# Fitting a nanobody to a helical face of an Armatimonadota ATP-binding protein

This site poses a problem of mixed chemistry. Its helices display aromatic and aliphatic side chains right beside carboxylates and arginines, so a binder has to cover the greasy surface without stranding charges away from water. The target is an ATP-binding protein from an Armatimonadota bacterium, possibly one domain of it, and the binder is a 118-residue nanobody.

Target sequence: MAQAESIAVEFTAAPEYVAVARRVVEVVGARAGLAPLQLEDLQIAVSEVCNRLVTAAHAAHAEGQAVTVRFWLEGDSVVAEMGGRGEPTAAALAHLLDDEFPTFLLRRLVDDVTLTQTPHGPVLRLLKKRQGPLP

Starting nanobody: QVQLVESGGGLVQPGGSLRLSCVDSRSIISTSLSNWYRQAPGKERELVAALTPSGREFYADSVKGRFTISRDNAKNTVYLQMRDLKPEDTAVYYCNLRPLDGPGPDPWGQGTQVTVSS

All structures and outcomes here come from calculation, not experiment. Numbering runs sequentially along each chain and follows no antibody scheme. Every mutation is in the binder, and each mutant is built from and compared with the best design so far, the incumbent.

## 1. Serine 54 to proline, arginine 98 to tryptophan

Ser54 in CDR2 hydrogen-bonds to target Glu40, partly through backbone, while Arg98 in CDR3 forms a salt bridge with target Glu48. The result is a large predicted loss. The mutant cannot be placed reliably on the target, perhaps because two polar anchors go at once: proline donates no hydrogen bond, and tryptophan carries no charge.

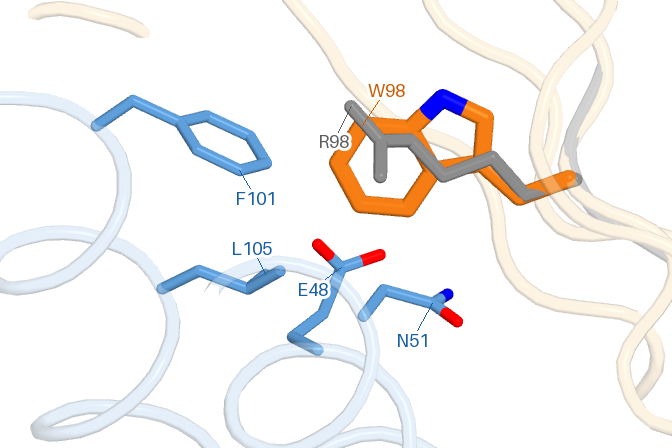
Arginine 98 to tryptophan, laid onto the earlier pose, with the old side chain gray, the new one orange and target Glu48, Asn51, Phe101 and Leu105 blue. In every panel, a dashed line is a polar contact in that particular model; the discussion ignores those that don't recur across predictions.

## 2. Arginine 98 to tryptophan, aspartate 101 to glycine

Arg98 pairs with target Glu48, whereas Asp101, further along CDR3, only grazes target Arg22. The calculation strongly disfavors this mutant and finds no dependable binding mode. Loosening the loop while removing its salt bridge may leave too little to hold it in place.

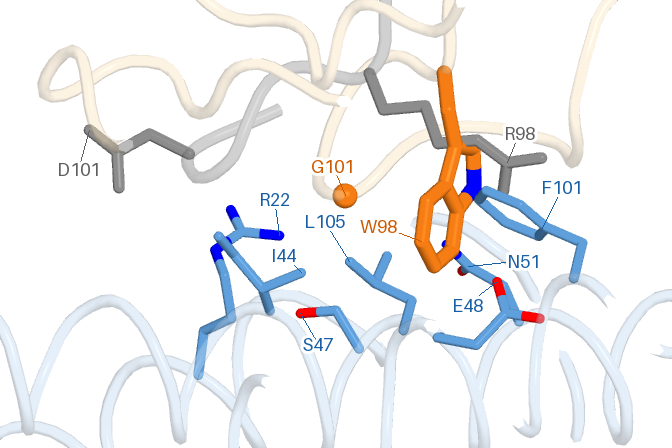
Arginine 98 to tryptophan and aspartate 101 to glycine, with target Arg22, Glu48, Asn51 and Phe101.

## 3. Proline 53 to threonine, serine 54 to tyrosine, arginine 98 to phenylalanine

In CDR2, Pro53 rests against target Glu40 and Ser54 hydrogen-bonds to it; Arg98 holds target Glu48. The triple mutant badly underperforms in silico. No trustworthy complex emerges, so I can only suspect that aromatic rings are poor substitutes for the polar partners of two carboxylates.

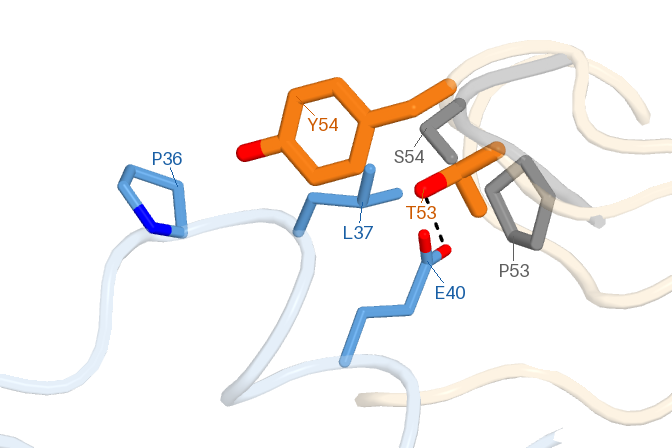
Proline 53 to threonine and serine 54 to tyrosine, with target Pro36, Leu37 and Glu40.

## 4. Arginine 98 to tryptophan

Here Arg98, which lies along target Glu48 and pairs with its charge, changes alone. The mutation is computed to be unfavorable. The indole lies against target Glu48 and Phe101, but the salt bridge is gone, and binder Pro53 leaves target Glu40. The added packing apparently does not repay the lost ion pair. Mutants 1 and 2 fare worse still, suggesting that their second mutations add costs in this background.

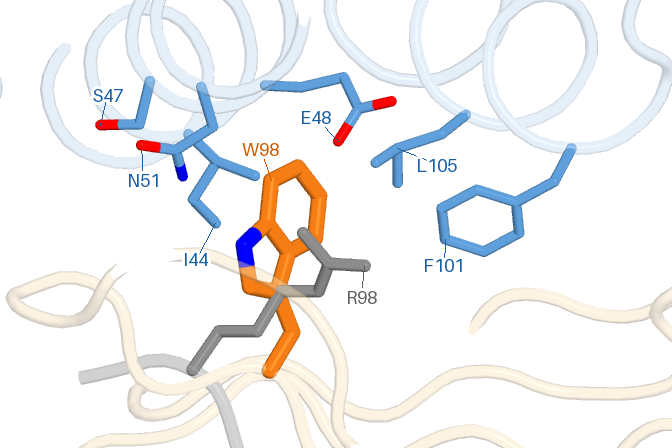
Arginine 98 to tryptophan, with target Ile44, Glu48, Asn51 and Phe101.

## 5. Phenylalanine 58 to isoleucine, arginine 98 to tryptophan

Phe58 in CDR2 covers target Phe104, Arg108 and Leu109, and Arg98 bridges to target Glu48. This pair is a predicted loss. Ile58 reaches the same three residues, while Trp98 meets target Glu48 and Asn51. The outcome resembles that of tryptophan alone, so the missing salt bridge is the likelier cause.

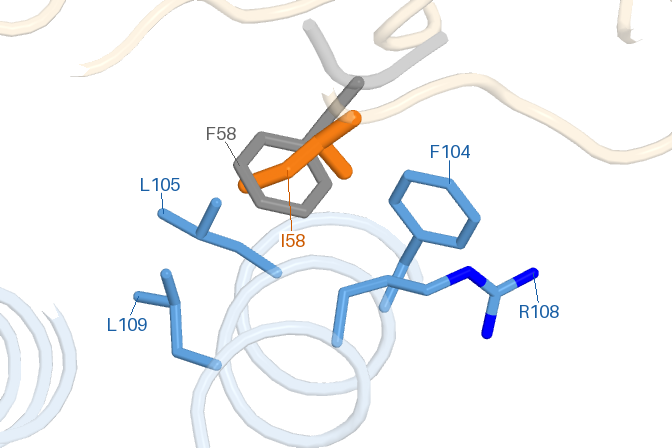
Phenylalanine 58 to isoleucine, with target Phe104, Leu105, Arg108 and Leu109.

## 6. Serine 54 to glutamine, arginine 56 to serine, aspartate 101 to phenylalanine

Ser54 hydrogen-bonds to target Glu40, its CDR2 neighbor Arg56 forms a salt bridge with target Asp41, and Asp101 brushes target Arg22. The mutant is heavily disfavored by the calculation, and its position on the target is uncertain. Removing a positive charge from this acidic stretch is a plausible cause, though the three effects cannot be separated.

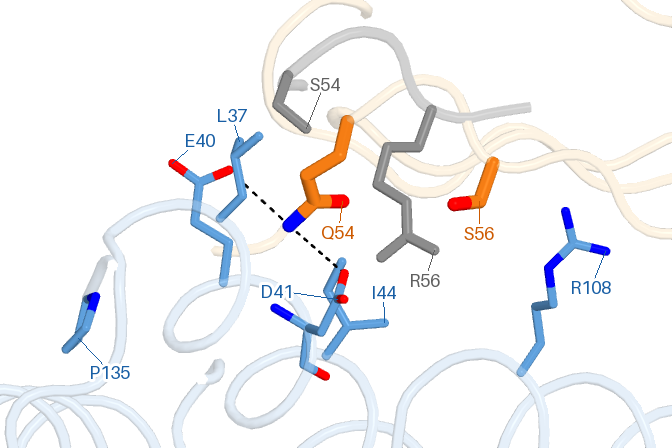
Serine 54 to glutamine and arginine 56 to serine, with target Leu37, Glu40, Asp41 and Ile44.

## 7. Aspartate 101 to glutamine

Asp101 sits at the rim, just within reach of target Arg22. The prediction is essentially unchanged, and the starting design remains the incumbent. Gln101 skims target Arg22 and Arg23, and binder Asp61 loses its salt bridge to target Arg108. Neither that bridge nor the charge at 101 seems to matter much here.

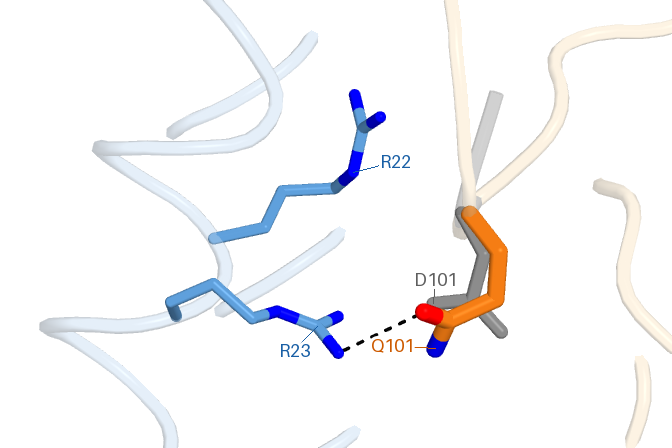
Aspartate 101 to glutamine, with target Arg22 and Arg23.

## 8. Phenylalanine 58 to leucine, glycine 102 to glutamate

Phe58 lies on target Phe104, Arg108 and Leu109, and Gly102 in CDR3 makes a backbone hydrogen bond to target Arg22. This mutant outperforms the incumbent in silico, and both mutations are carried forward.

Leu58 keeps the same partners, while Glu102 finds no lasting one. Binder Tyr59 gains a backbone hydrogen bond to target Arg108, and binder Arg56 settles against target Asp41, though it also nears the like charge of target Lys128. Binder Tyr37 and Leu100 release target Phe101 and Arg22, respectively. A smaller residue at 58 may let CDR2 sit closer, but neither mutation is tested alone.

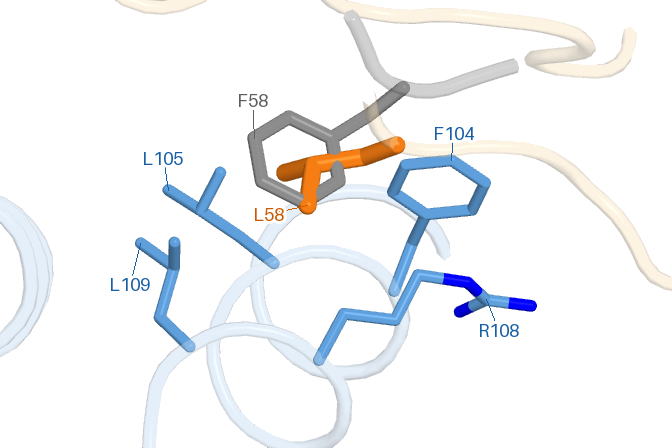
Phenylalanine 58 to leucine, with target Phe104, Leu105, Arg108 and Leu109.

## 9. Leucine 33 to phenylalanine

Leu33 in CDR1 touches a hydrophobic cluster of target Ile44, Phe101 and Leu105. The mutation brings a predicted gain and joins the incumbent. Phe33 contacts the same cluster and probably fills it more completely. Binder Leu47, in the framework, picks up packing against target Glu100. Binder Thr52 and Ser54 lose their hydrogen bonds to target Glu40, so those bonds appear dispensable here.

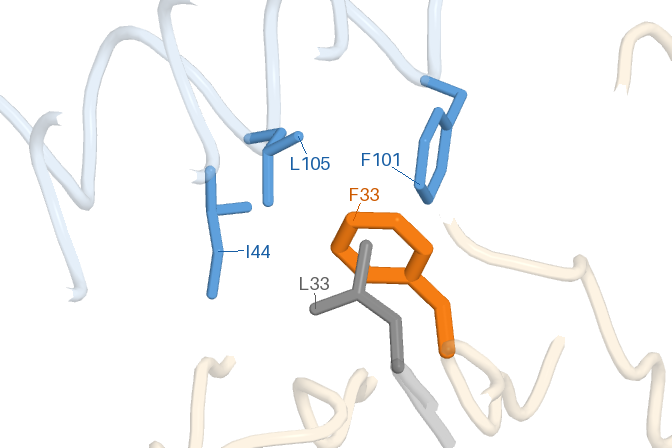
Leucine 33 to phenylalanine, with target Ile44, Phe101 and Leu105.

## 10. Phenylalanine 33 to tyrosine

This adds a hydroxyl to the ring lying against target Ile44, Phe101 and Leu105. It is computed to be very unfavorable. Tyr33 has the same neighbors, so the contacts do not explain the result. My inference is that the hydroxyl sheds water without finding a good hydrogen-bond partner.

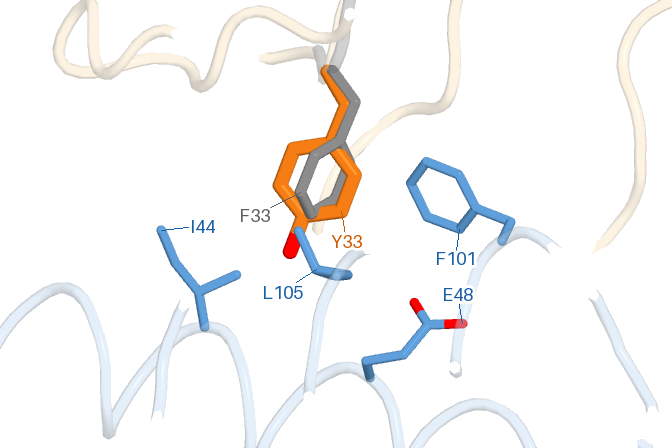
Phenylalanine 33 to tyrosine, with target Ile44, Glu48, Phe101 and Leu105.

## 11. Leucine 58 to isoleucine, leucine 100 to proline, aspartate 101 to glycine

Leu58 covers target Phe104, Arg108 and Leu109. In the incumbent's CDR3, Leu100 now has a backbone hydrogen bond to target Asn51, and Asp101 a salt bridge to target Arg22. The calculation favors the triple mutant, which becomes the incumbent.

Ile58 keeps its patch and Pro100 makes only glancing contact, but Gly101 forms backbone hydrogen bonds with target Glu48, Arg52 and Thr55. Binder Arg98 gains a salt bridge to target Asp99, and binder Phe33 trades target Ile44 for Glu48. Rigid proline and pliable glycine may together lay the loop against the helix. Credit cannot be divided on this evidence, and the same glycine does not help in mutant 2, so context probably matters.

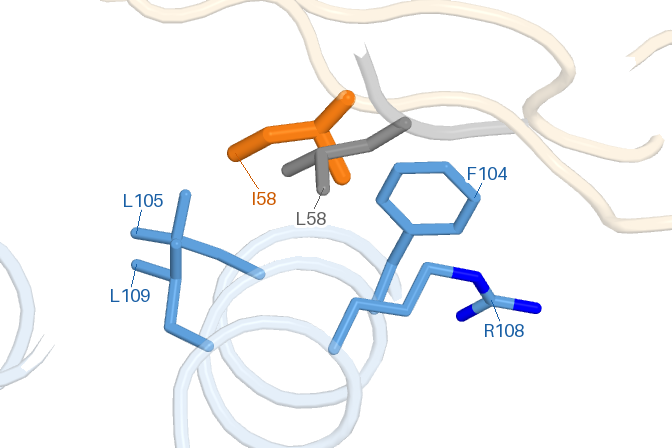
Leucine 58 to isoleucine, with target Phe104, Leu105, Arg108 and Leu109.

## 12. Phenylalanine 33 to leucine, arginine 56 to leucine, arginine 98 to isoleucine

Phe33 contacts target Glu48, Phe101 and Leu105. Arg56 pairs with target Asp41 and lies across Ile44 and Leu109; Arg98 pairs with target Asp99 and leans on Phe101, close to the like charge of target Arg52. A large predicted loss follows, with no credible docked arrangement. Aliphatic residues can mimic an arginine's stem but not its charge, so losing both salt bridges probably compounds the loss of the ring.

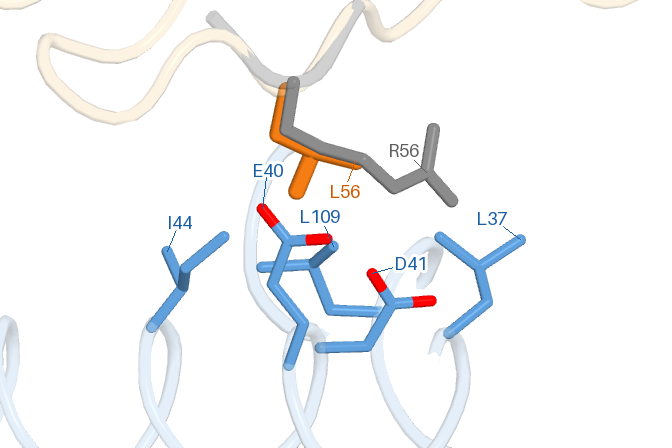
Arginine 56 to leucine, laid onto the earlier pose, with target Glu40, Asp41, Ile44 and Leu109.

## 13. Phenylalanine 33 to valine, threonine 52 to leucine, arginine 56 to valine

Phe33 sits against target Glu48, Phe101 and Leu105, Thr52 in CDR2 touches target Ile44, and Arg56 bridges to target Asp41. In silico, this mutant underperforms by a wide margin. There is no reliable complex to inspect, but valine is presumably too short to replace the ring and cannot replace the arginine's charge. The effect of Leu52 is unresolved.

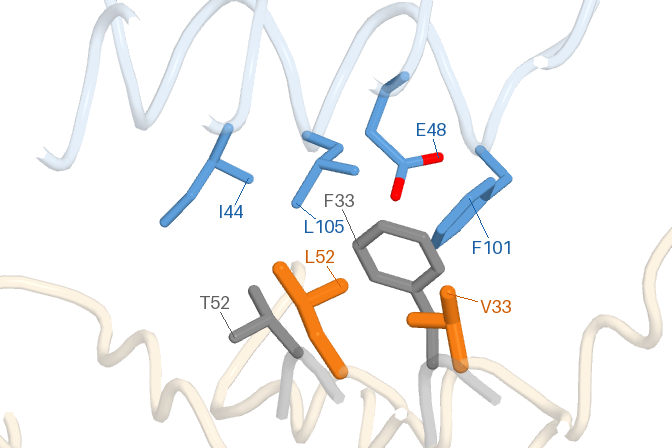
Phenylalanine 33 to valine and threonine 52 to leucine, with target Ile44, Glu48, Phe101 and Leu105.

## 14. Tyrosine 59 to phenylalanine, glycine 101 to threonine

Both residues make backbone hydrogen bonds, Tyr59 in CDR2 to target Arg108 and Gly101 to target Glu48, Arg52 and Thr55. The pair is computed to be strongly unfavorable. Phe59 preserves its bond, whereas Thr101 keeps only the one to target Thr55 and presses on Asn51. Binder Arg98 loses target Asp99, and binder Glu102 loses a backbone bond to target Arg52. This points toward threonine displacing CDR3, without clearing Phe59.

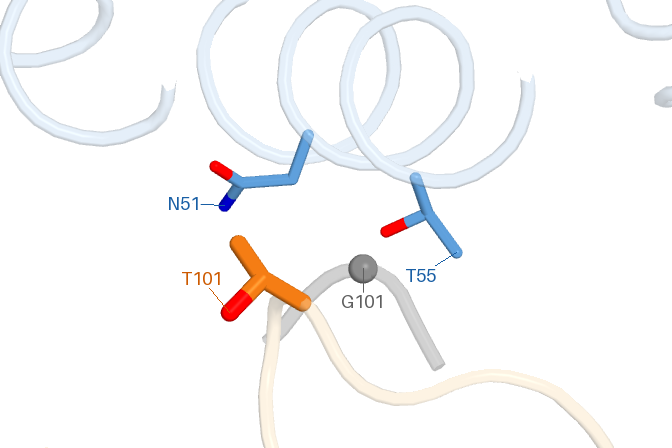
Glycine 101 to threonine, with the old binder laid onto the new pose beside target Asn51 and Thr55.

## 15. Isoleucine 58 to valine

Ile58 spans target Phe104, Arg108 and Leu109, and valine is one carbon smaller. The calculation is about indifferent, so isoleucine stays. Val58 holds the first two but no longer reaches target Leu109, which suggests that this particular contact contributes little.

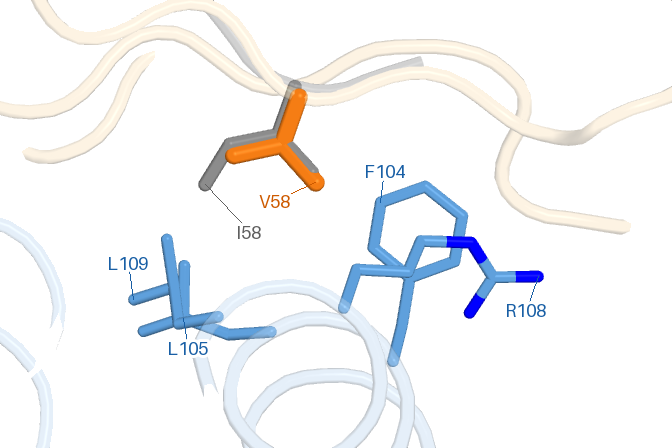
Isoleucine 58 to valine, with target Phe104, Leu105, Arg108 and Leu109.

## 16. Glycine 101 to aspartate

This restores the starting residue where Gly101 hydrogen-bonds to target Glu48, Arg52 and Thr55. The predicted loss is large. Asp101 merely brushes target Asn51 and Thr55, and binder Arg98 and Glu102 again lose their links to target Asp99 and Arg52. This single change shows that the glycine matters in the present loop. A position that accepts aspartate or glutamine at the rim now seems to lie too close to the helix for a side chain.

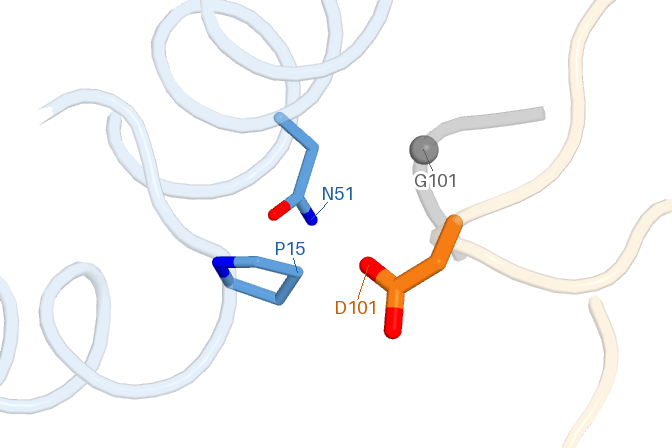
Glycine 101 to aspartate, with the old binder laid onto the new pose beside target Pro15 and Asn51.

## 17. Phenylalanine 33 to histidine, glycine 101 to arginine

Phe33 rests on target Glu48, Phe101 and Leu105, and Gly101 ties CDR3 to target Glu48, Arg52 and Thr55. The mutant is sharply disfavored by the calculation. The binder shifts, taking His33 to target Glu40 and Ile44 and Arg101 into a salt bridge with target Glu26. Binder Asn35 leaves target Phe101, and binder Lys64 approaches the like charge of target Arg108. A new ion pair apparently cannot make up for disturbing both the hydrophobic core and the loop.

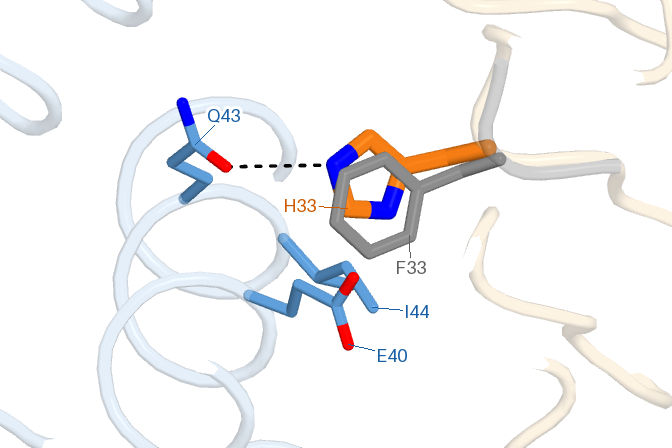
Phenylalanine 33 to histidine, with the old binder laid onto the new pose beside target Glu40, Gln43 and Ile44.

## What this target wants from a binder

The best design is mutant 11, computed to be far more favorable than the start, with a confidently modelled interface. It differs from the start by Phe33, Ile58, Pro100, Gly101 and Glu102.

Final sequence: QVQLVESGGGLVQPGGSLRLSCVDSRSIISTSFSNWYRQAPGKERELVAALTPSGREIYADSVKGRFTISRDNAKNTVYLQMRDLKPEDTAVYYCNLRPPGEPGPDPWGQGTQVTVSS

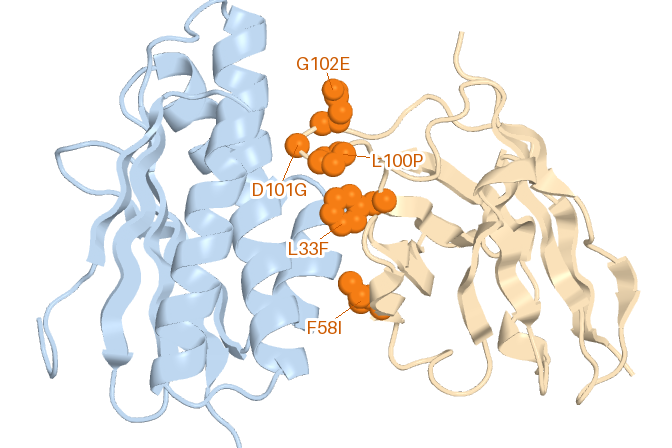
The whole final complex, with the target pale blue, the binder pale orange and the side chains that differ from the start as orange spheres.

The predictions favor a nonpolar center. Binder position 33 does best with phenylalanine against target Phe101 and Leu105, with binder Asn35 and Leu47 also covering that target ring. Binder position 58 is suited by a medium aliphatic residue over target Phe104 and Arg108, with valine about as good as isoleucine.

Around that center, the predictions favor arginines at binder 56 and 98, paired in the final model with target Asp41 and Asp99, although only Arg98 is mutated alone, and only in the starting design. They also favor close backbone contact, at binder 59 with target Arg108 and especially at binder Gly101 with target Glu48, Arg52 and Thr55. The separate contributions of binder Pro100 and Glu102 remain unknown.

The calculations argue against a hydroxyl on the ring at 33, a side chain at 101 once CDR3 lies along the helix, and trading the interface arginines for hydrophobic residues.